# Reshaping a nanobody against a Burkholderiales cupin domain protein

The target, a cupin domain protein from Burkholderiales: MTPEYKIQFEQMEWVEVGDGMRFKRFQQDELQLRLVEWDKAMVHPNWCLKGHIGYMVEGEVEIDIAGKVFNYKKGDVFVLPDGEAHKHRPKVLTEKAQFFAVEKVS

The starting nanobody: EVQLQASGGGLVQAGGSLRLSCAASGRTSFEIIMAWFRQAPGKEREFVTAIRLYNGKTSYTDSVKGRFTISRDNAKNTVYLEMNSLKPEDTAVYYCATDSRGGPVPLSKEEEYNYWGQGTQVTVSS

Predicted complex (target, then binder):
Amino acid sequence: MTPEYKIQFEQMEWVEVGDGMRFKRFQQDELQLRLVEWDKAMVHPNWCLKGHIGYMVEGEVEIDIAGKVFNYKKGDVFVLPDGEAHKHRPKVLTEKAQFFAVEKVS
Amino acid sequence: EVQLQASGGGLVQAGGSLRLSCAASGRTSFEIIMAWFRQAPGKEREFVTAIRLYNGKTSYTDSVKGRFTISRDNAKNTVYLEMNSLKPEDTAVYYCATDSRGGPVPLSKEEEYNYWGQGTQVTVSS
């Protein structure tokens, strides 16, 4: 099986979730790559327990990580392990925020 | 990984009601989508209903519209299926399923769900 060495998000369709969220997703083996875009309509109803490693492409967010709040802006990297100890909830601070993330699919 | 616990099945007479629940635990995401599928004896598993926990958008297969209602409790990562006006044709094992990778589109595609519960038996007698 030949892996993809170059992923062109520009050539992919957005998955329009609605209510301030859309993304593009590519999965190869155990990993998925996402380009995620949020706006201020994004309301965070739940803690996320799924780990992410991501890079802020644009905008600014706060992420509540198990009760501690961190700020991330363009150029910053967030590193969030799996599990309850690292549960997190984001809040969009700018009109729009966009990040690239690598995540385990299983 | 994500674990799903389904419950609430049983035996009822035609016209009766049941309420199923499915709780998700483990490596869950706020983008979680939870669905119910069912499999009658000798038949392929079929989509029943789904709900996107983030914004509550739902989808139903035609044969259950108006009779079944899916709802959510986001604080518990749990969905409920209220089944009313049950018919013998609703007899099946009901499975809950989820995809914590960012969710399937469209919601009815079985192959897009990567975690499945054990199922709960619903039997509707005539």

Residues are numbered sequentially along each chain, without an antibody numbering scheme. All structures and binding effects here were computed, and none should be taken as an experimental finding.

The site spanned target strands and loops. From the binder's first recognition loop, CDR1, F30 sat in a largely hydrophobic pocket formed by target M21, W38, H44, N46, C48 and P90, while neighboring E31 made a salt bridge with target R34. In CDR2, Y54 covered a patch around target D19 and P45. CDR3 reached target Q27, Q32 and the C-terminal tail.

## Design 1: T28K, S29Q and G102R

Together, T28K, S29Q and G102R were predicted to strongly disfavor binding relative to the start. In CDR1, T28 had made backbone hydrogen bonds with target L49 and K50, and S29 had rested against that lysine. CDR3's G102 had grazed target F23. The added positive charges may have suited these basic surroundings poorly, but no reliable pose emerged to check.

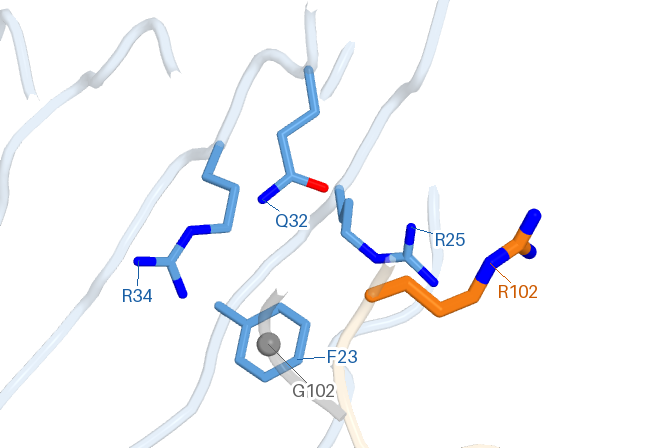
G102R laid onto the earlier pose, with the old residue gray, the new one orange, and target F23, R25, Q32 and R34 blue. Only one of the repeated predictions is pictured each time, with dashes for its possible hydrogen bonds; the text goes by what most predictions agree on, which may be fewer bonds.

## Design 2: R27E, T28S and Y54S

The R27E, T28S and Y54S variant fell far below the start in modelled binding, and its placement was uncertain. Binder R27 had formed a salt bridge with target D82, which glutamate would probably repel. Serine at binder position 54 could cover little of the tyrosine's patch.

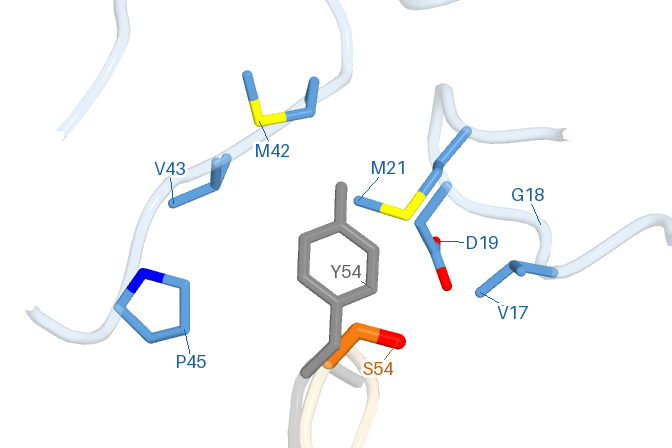
Y54S overlaid on the earlier pose, near target D19, M21 and P45.

## Design 3: F30Y, R101S and G102Y

My read on F30Y, R101S and G102Y: a large predicted loss in affinity against the start. The mutations added a hydroxyl to the pocket residue, removed the CDR3 side chain that hydrogen-bonded to target Q27, and added bulk near target F23. With no dependable pose, the cause stayed open.

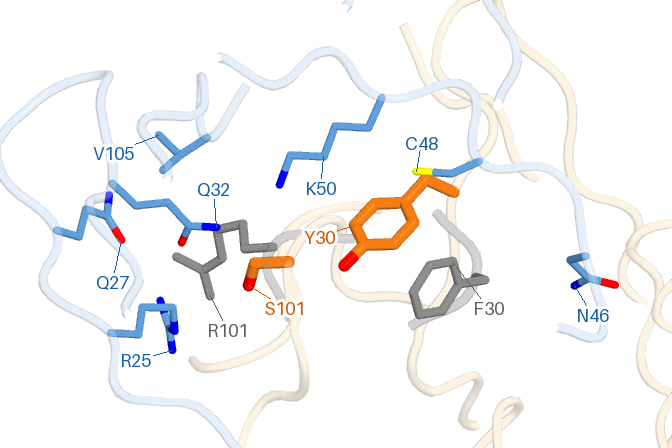
F30Y and R101S on the earlier pose, with target Q27, N46 and C48.

## Design 4: F30I

For F30I alone, the computed call was much weaker binding than the start. No trustworthy pose resulted, but isoleucine is also hydrophobic, so the pocket probably needed the reach and flat face of an aromatic ring.

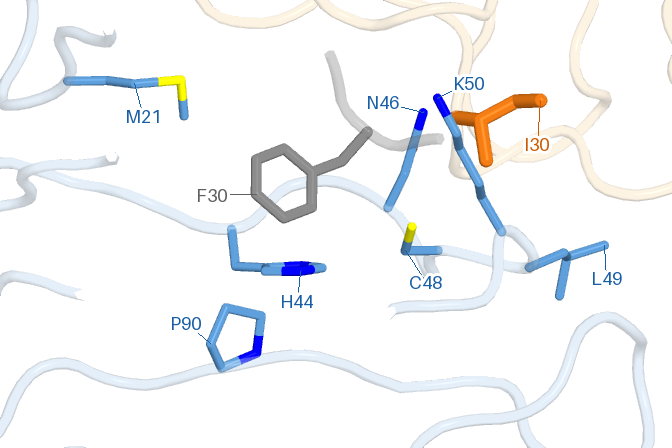
F30I placed on the earlier pose among target M21, H44, C48 and P90.

## Design 5: S29T, F30Y and Y54R

Introducing S29T, F30Y and Y54R was predicted to disfavor binding compared with the start. Threonine added a branch beside target K50, tyrosine made the pocket residue more polar, and arginine replaced the ring lying on target M42 and P45. The new contacts could not be established.

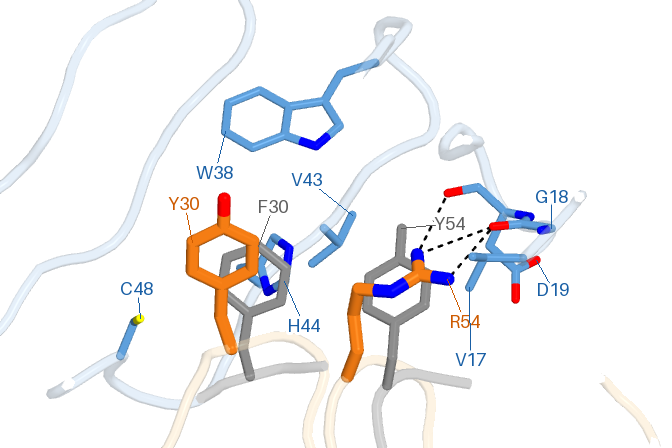
Y54R and F30Y with target D19, W38, V43 and H44.

## Design 6: S29K, F30W and G103P

The S29K, F30W and G103P variant greatly underperformed the start in predicted binding and lacked a convincing pose. The new lysine may have repelled target K50. Tryptophan enlarged the pocket residue, while proline restricted CDR3 at a position with no stable target contact. None could be blamed individually.

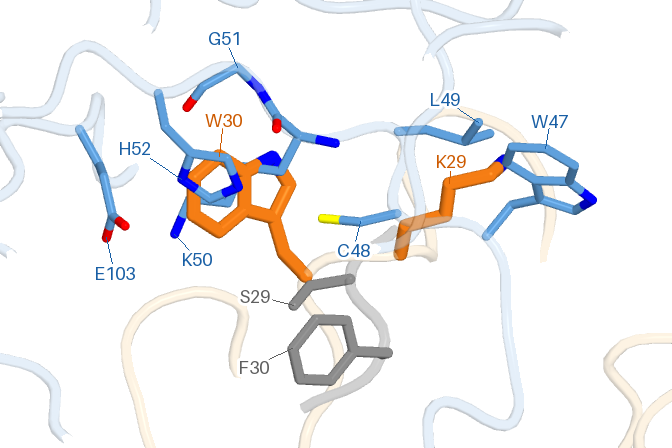
F30W and S29K superimposed on the earlier pose, near target C48, K50 and H52.

## Design 7: T28Q, E31D and R52N

I read T28Q, E31D and R52N as a large expected drop in affinity from the start. The pose was unresolved, but the shorter aspartate may have struggled to reach target R34. The binder also gave up the arginine resting on target V17 and changed the residue paired with target L49's backbone.

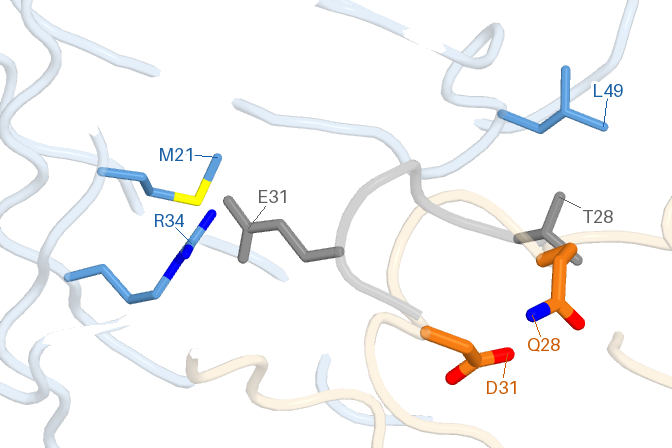
T28Q and E31D on the earlier pose, with target M21, R34 and L49.

## Design 8: T28I, F30W and N55G

For T28I, F30W and N55G, the prediction was much stronger binding than the start, making this the best design so far. Binder W30 retained most pocket contacts, trading target H44 for M42 and P45. Binder I28 kept the backbone bond to target L49 but lost that to K50, and the new CDR2 glycine gave up hydrogen bonds to target V17 and D19.

Fuller pocket packing is a plausible explanation, though the mutations came together, and design 6 showed that tryptophan did not guarantee a gain. All three were carried forward.

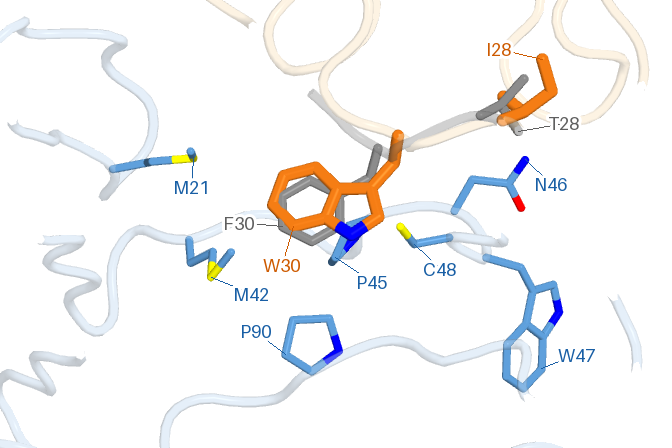
F30W and T28I with target M21, M42, P45 and P90.

## Design 9: I33A, S100D and P104A

Adding I33A, S100D and P104A favored predicted binding over design 8, and all three stayed in the new best design so far. In CDR3, S100 had only brushed the target, whereas D100 lay against target V105 and hydrogen-bonded to the backbone of target S106. That hold on the tail may have outweighed losing the proline's contact with target V15. Binder position 33 made no lasting contact in either form.

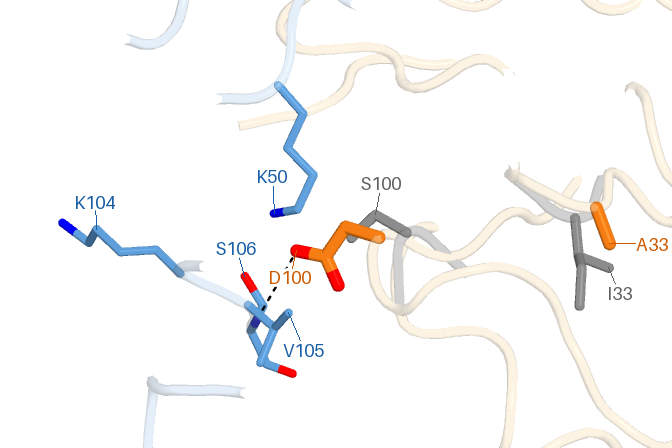
S100D and I33A with target K50, K104, V105 and S106.

## Design 10: G26P, E31G and Y115T

The G26P, E31G and Y115T variant trailed design 9 badly in computed binding, with no reliable pose. It removed the side chains that bridged to target R34 and hydrogen-bonded to target S106, and put a rigid proline near target L49. Any of these could have contributed.

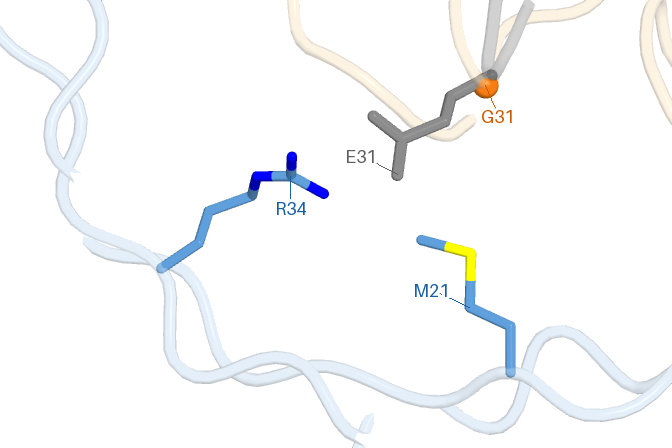
E31G with target M21 and R34.

## Design 11: I28M, G102K and N114Q

My reading of I28M, G102K and N114Q was a steep predicted loss of affinity from design 9. Binder M28 regained the backbone bond to target K50, but binder Q114 merely touched target S106 where asparagine had hydrogen-bonded. The new lysine only skimmed target Q32, perhaps bringing charge into a basic region for little return.

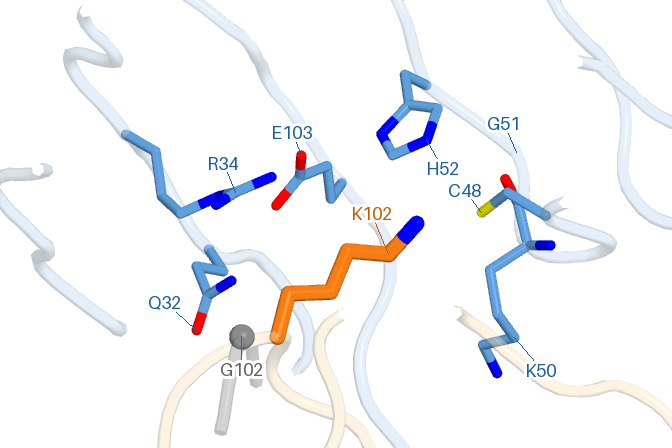
G102K with target Q32, R34, K50 and E103.

## Design 12: R27G, Y54R and G102K

With R27G, Y54R and G102K, modelled binding weakened sharply relative to design 9. Glycine surrendered contact with target D82 and a hydrogen bond to target K104's backbone. Binder R54 still bonded to the target backbone but no longer covered target M42, and binder K102 again found little to hold.

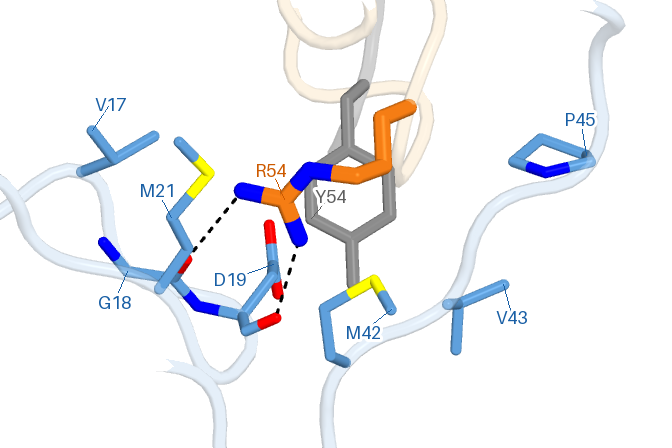
Y54R with target G18, D19, M42 and P45.

## Design 13: G26S, I28L and Y115W

G26S, I28L and Y115W were predicted to heavily disfavor binding compared with design 9. Binder S26 stayed peripheral, L28 lost the backbone bond to target L49, and binder W115 touched target S106 without tyrosine's hydrogen bond. Binder W30 also lost target M21 and P45, suggesting that CDR1 had shifted.

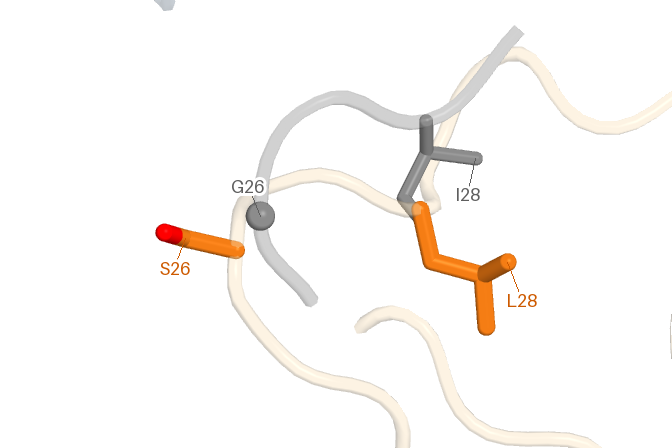
I28L and G26S, with no target residue near enough to draw.

## Design 14: S29A, D100T and G103S

The S29A, D100T and G103S variant came in far behind design 9 in expected binding. Alanine preserved the contact with target K50, but threonine lost aspartate's hydrogen bond to the target's tail. Binder S103 lost the backbone bond to target R25, perhaps because that geometry came more easily to glycine.

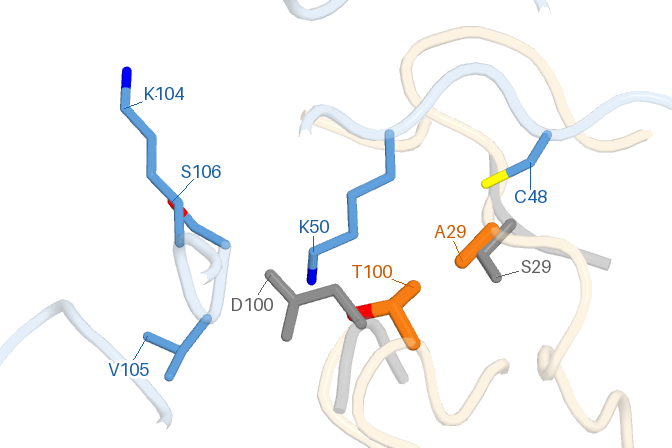
D100T and S29A with target K50, V105 and S106.

## Design 15: R27Y

My read on R27Y: a predicted gain in affinity over design 9, carried forward as the best design so far. The arginine had touched target D82 and bonded to target K104's backbone, but sat near the positive target K50. Tyrosine lay against target D82 and G83. It probably helped by relieving repulsion while still offering a broad packing surface.

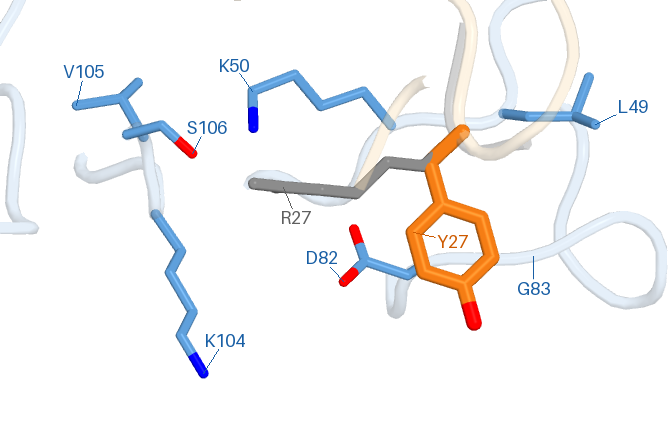
R27Y with target K50, D82, G83 and K104.

## Design 16: S29N, Y54F and Y115F

For S29N, Y54F and Y115F, the computed verdict was far weaker binding than design 15. Binder N29 sat more closely against target C48 and K50. Both phenylalanines still touched the target, but hydrogen bonds to its D19 and V43 backbones and to S106 disappeared. This suggested that at least one tyrosine hydroxyl mattered.

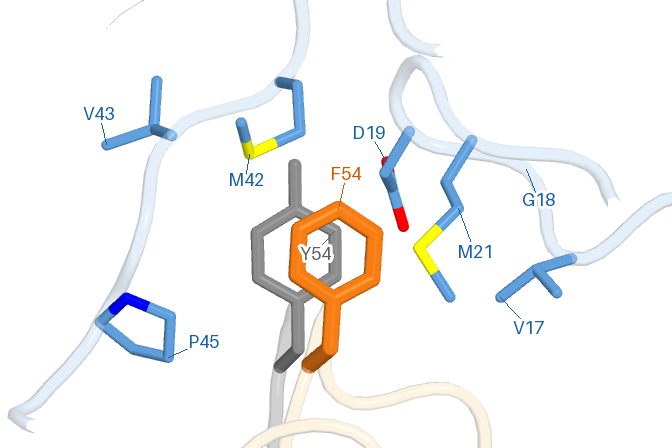
Y54F with target D19, M21, M42 and V43.

## Design 17: Y27R, W30F and G55N

The reversions Y27R, W30F and G55N disfavored predicted binding relative to design 15. Arginine recovered its salt bridge to target D82 but again approached target K50. Phenylalanine exchanged target M42 and P45 for H44, and asparagine bonded to target D19 again. Undoing R27Y might alone explain the decline, so tryptophan's advantage remained unproven.

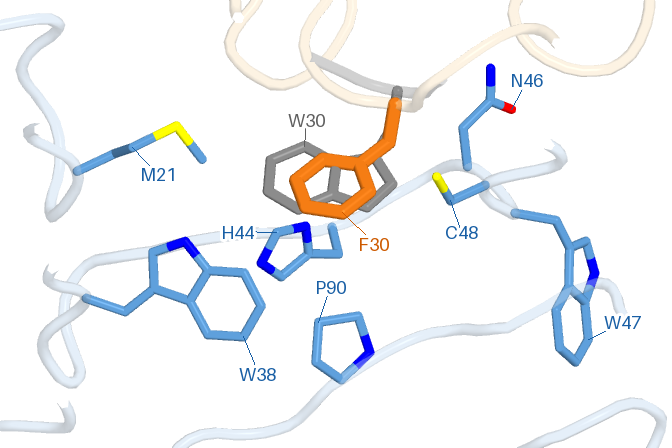
W30F with target M21, W38, H44 and P90.

## Design 18: W30I

The W30I variant underperformed design 15 by a wide margin in modelled binding. Isoleucine touched target N46, W47 and C48, but lost M21, W38, M42, P45 and P90. As in design 4, a short, branched side chain seemed unable to fill the pocket.

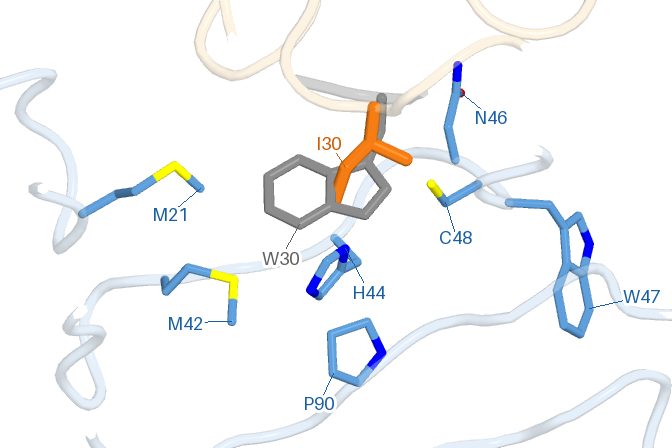
W30I with target M21, N46, W47 and C48.

## Design 19: Y27I, G103N and N114F

I read Y27I, G103N and N114F as a large predicted affinity loss from design 15. Isoleucine kept target D82 but exchanged G83 for L49 and K50, and phenylalanine forfeited the hydrogen bond to target S106. Binder N103 bonded to target R25 and Q32, apparently too little compensation, while binder W30 lost touch with target W38.

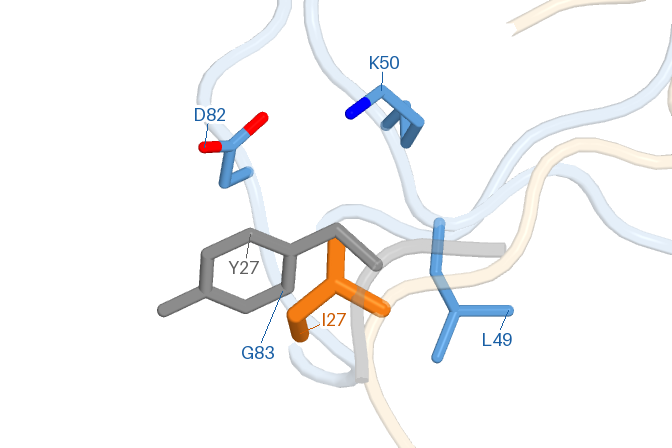
Y27I with target L49, K50, D82 and G83.

## The final design

Design 15 was the best overall, with far better predicted binding than the start. It carried R27Y, T28I, F30W, I33A, N55G, S100D and P104A, and its interface was modelled with confidence.

Its sequence: EVQLQASGGGLVQAGGSLRLSCAASGYISWEIAMAWFRQAPGKEREFVTAIRLYGGKTSYTDSVKGRFTISRDNAKNTVYLEMNSLKPEDTAVYYCATDDRGGAVPLSKEEEYNYWGQGTQVTVSS

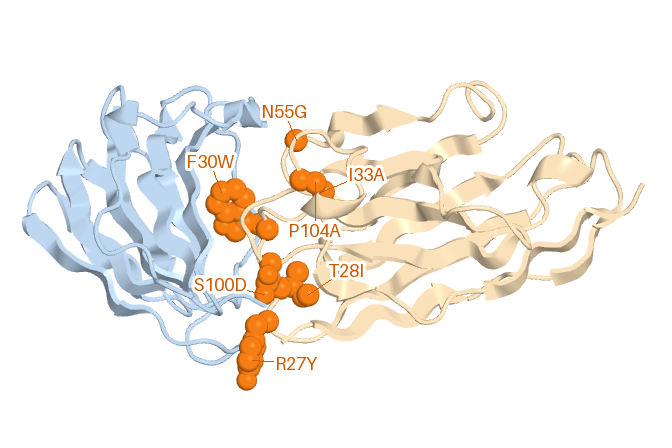
The final complex, with the target pale blue, the binder pale orange and the mutated side chains as orange spheres.

## What this target wants from a binder

In CDR1, the predictions favored a large aromatic at position 30, where tryptophan reached target M21, W38 and P90 and isoleucine alone caused large losses. They preferred tyrosine to arginine at position 27, near target K50. The best designs also kept position 28's backbone paired with target L49, and E31 bridged to target R34.

Elsewhere, the evidence came from combined mutations and was less certain. It favored side chains that could hydrogen-bond: binder Y54 against the backbone of target D19 and V43, and binder D100, N114 and Y115 around the target's tail. Binder R101 linked that tail to target Q27, followed in CDR3 by glycines at 102 and 103.

The predictions argued against replacing those glycines, stripping the hydroxyls from binder Y54 and Y115, or placing positive charge beside target K50. Most directly, they favored keeping an aromatic ring in the pocket.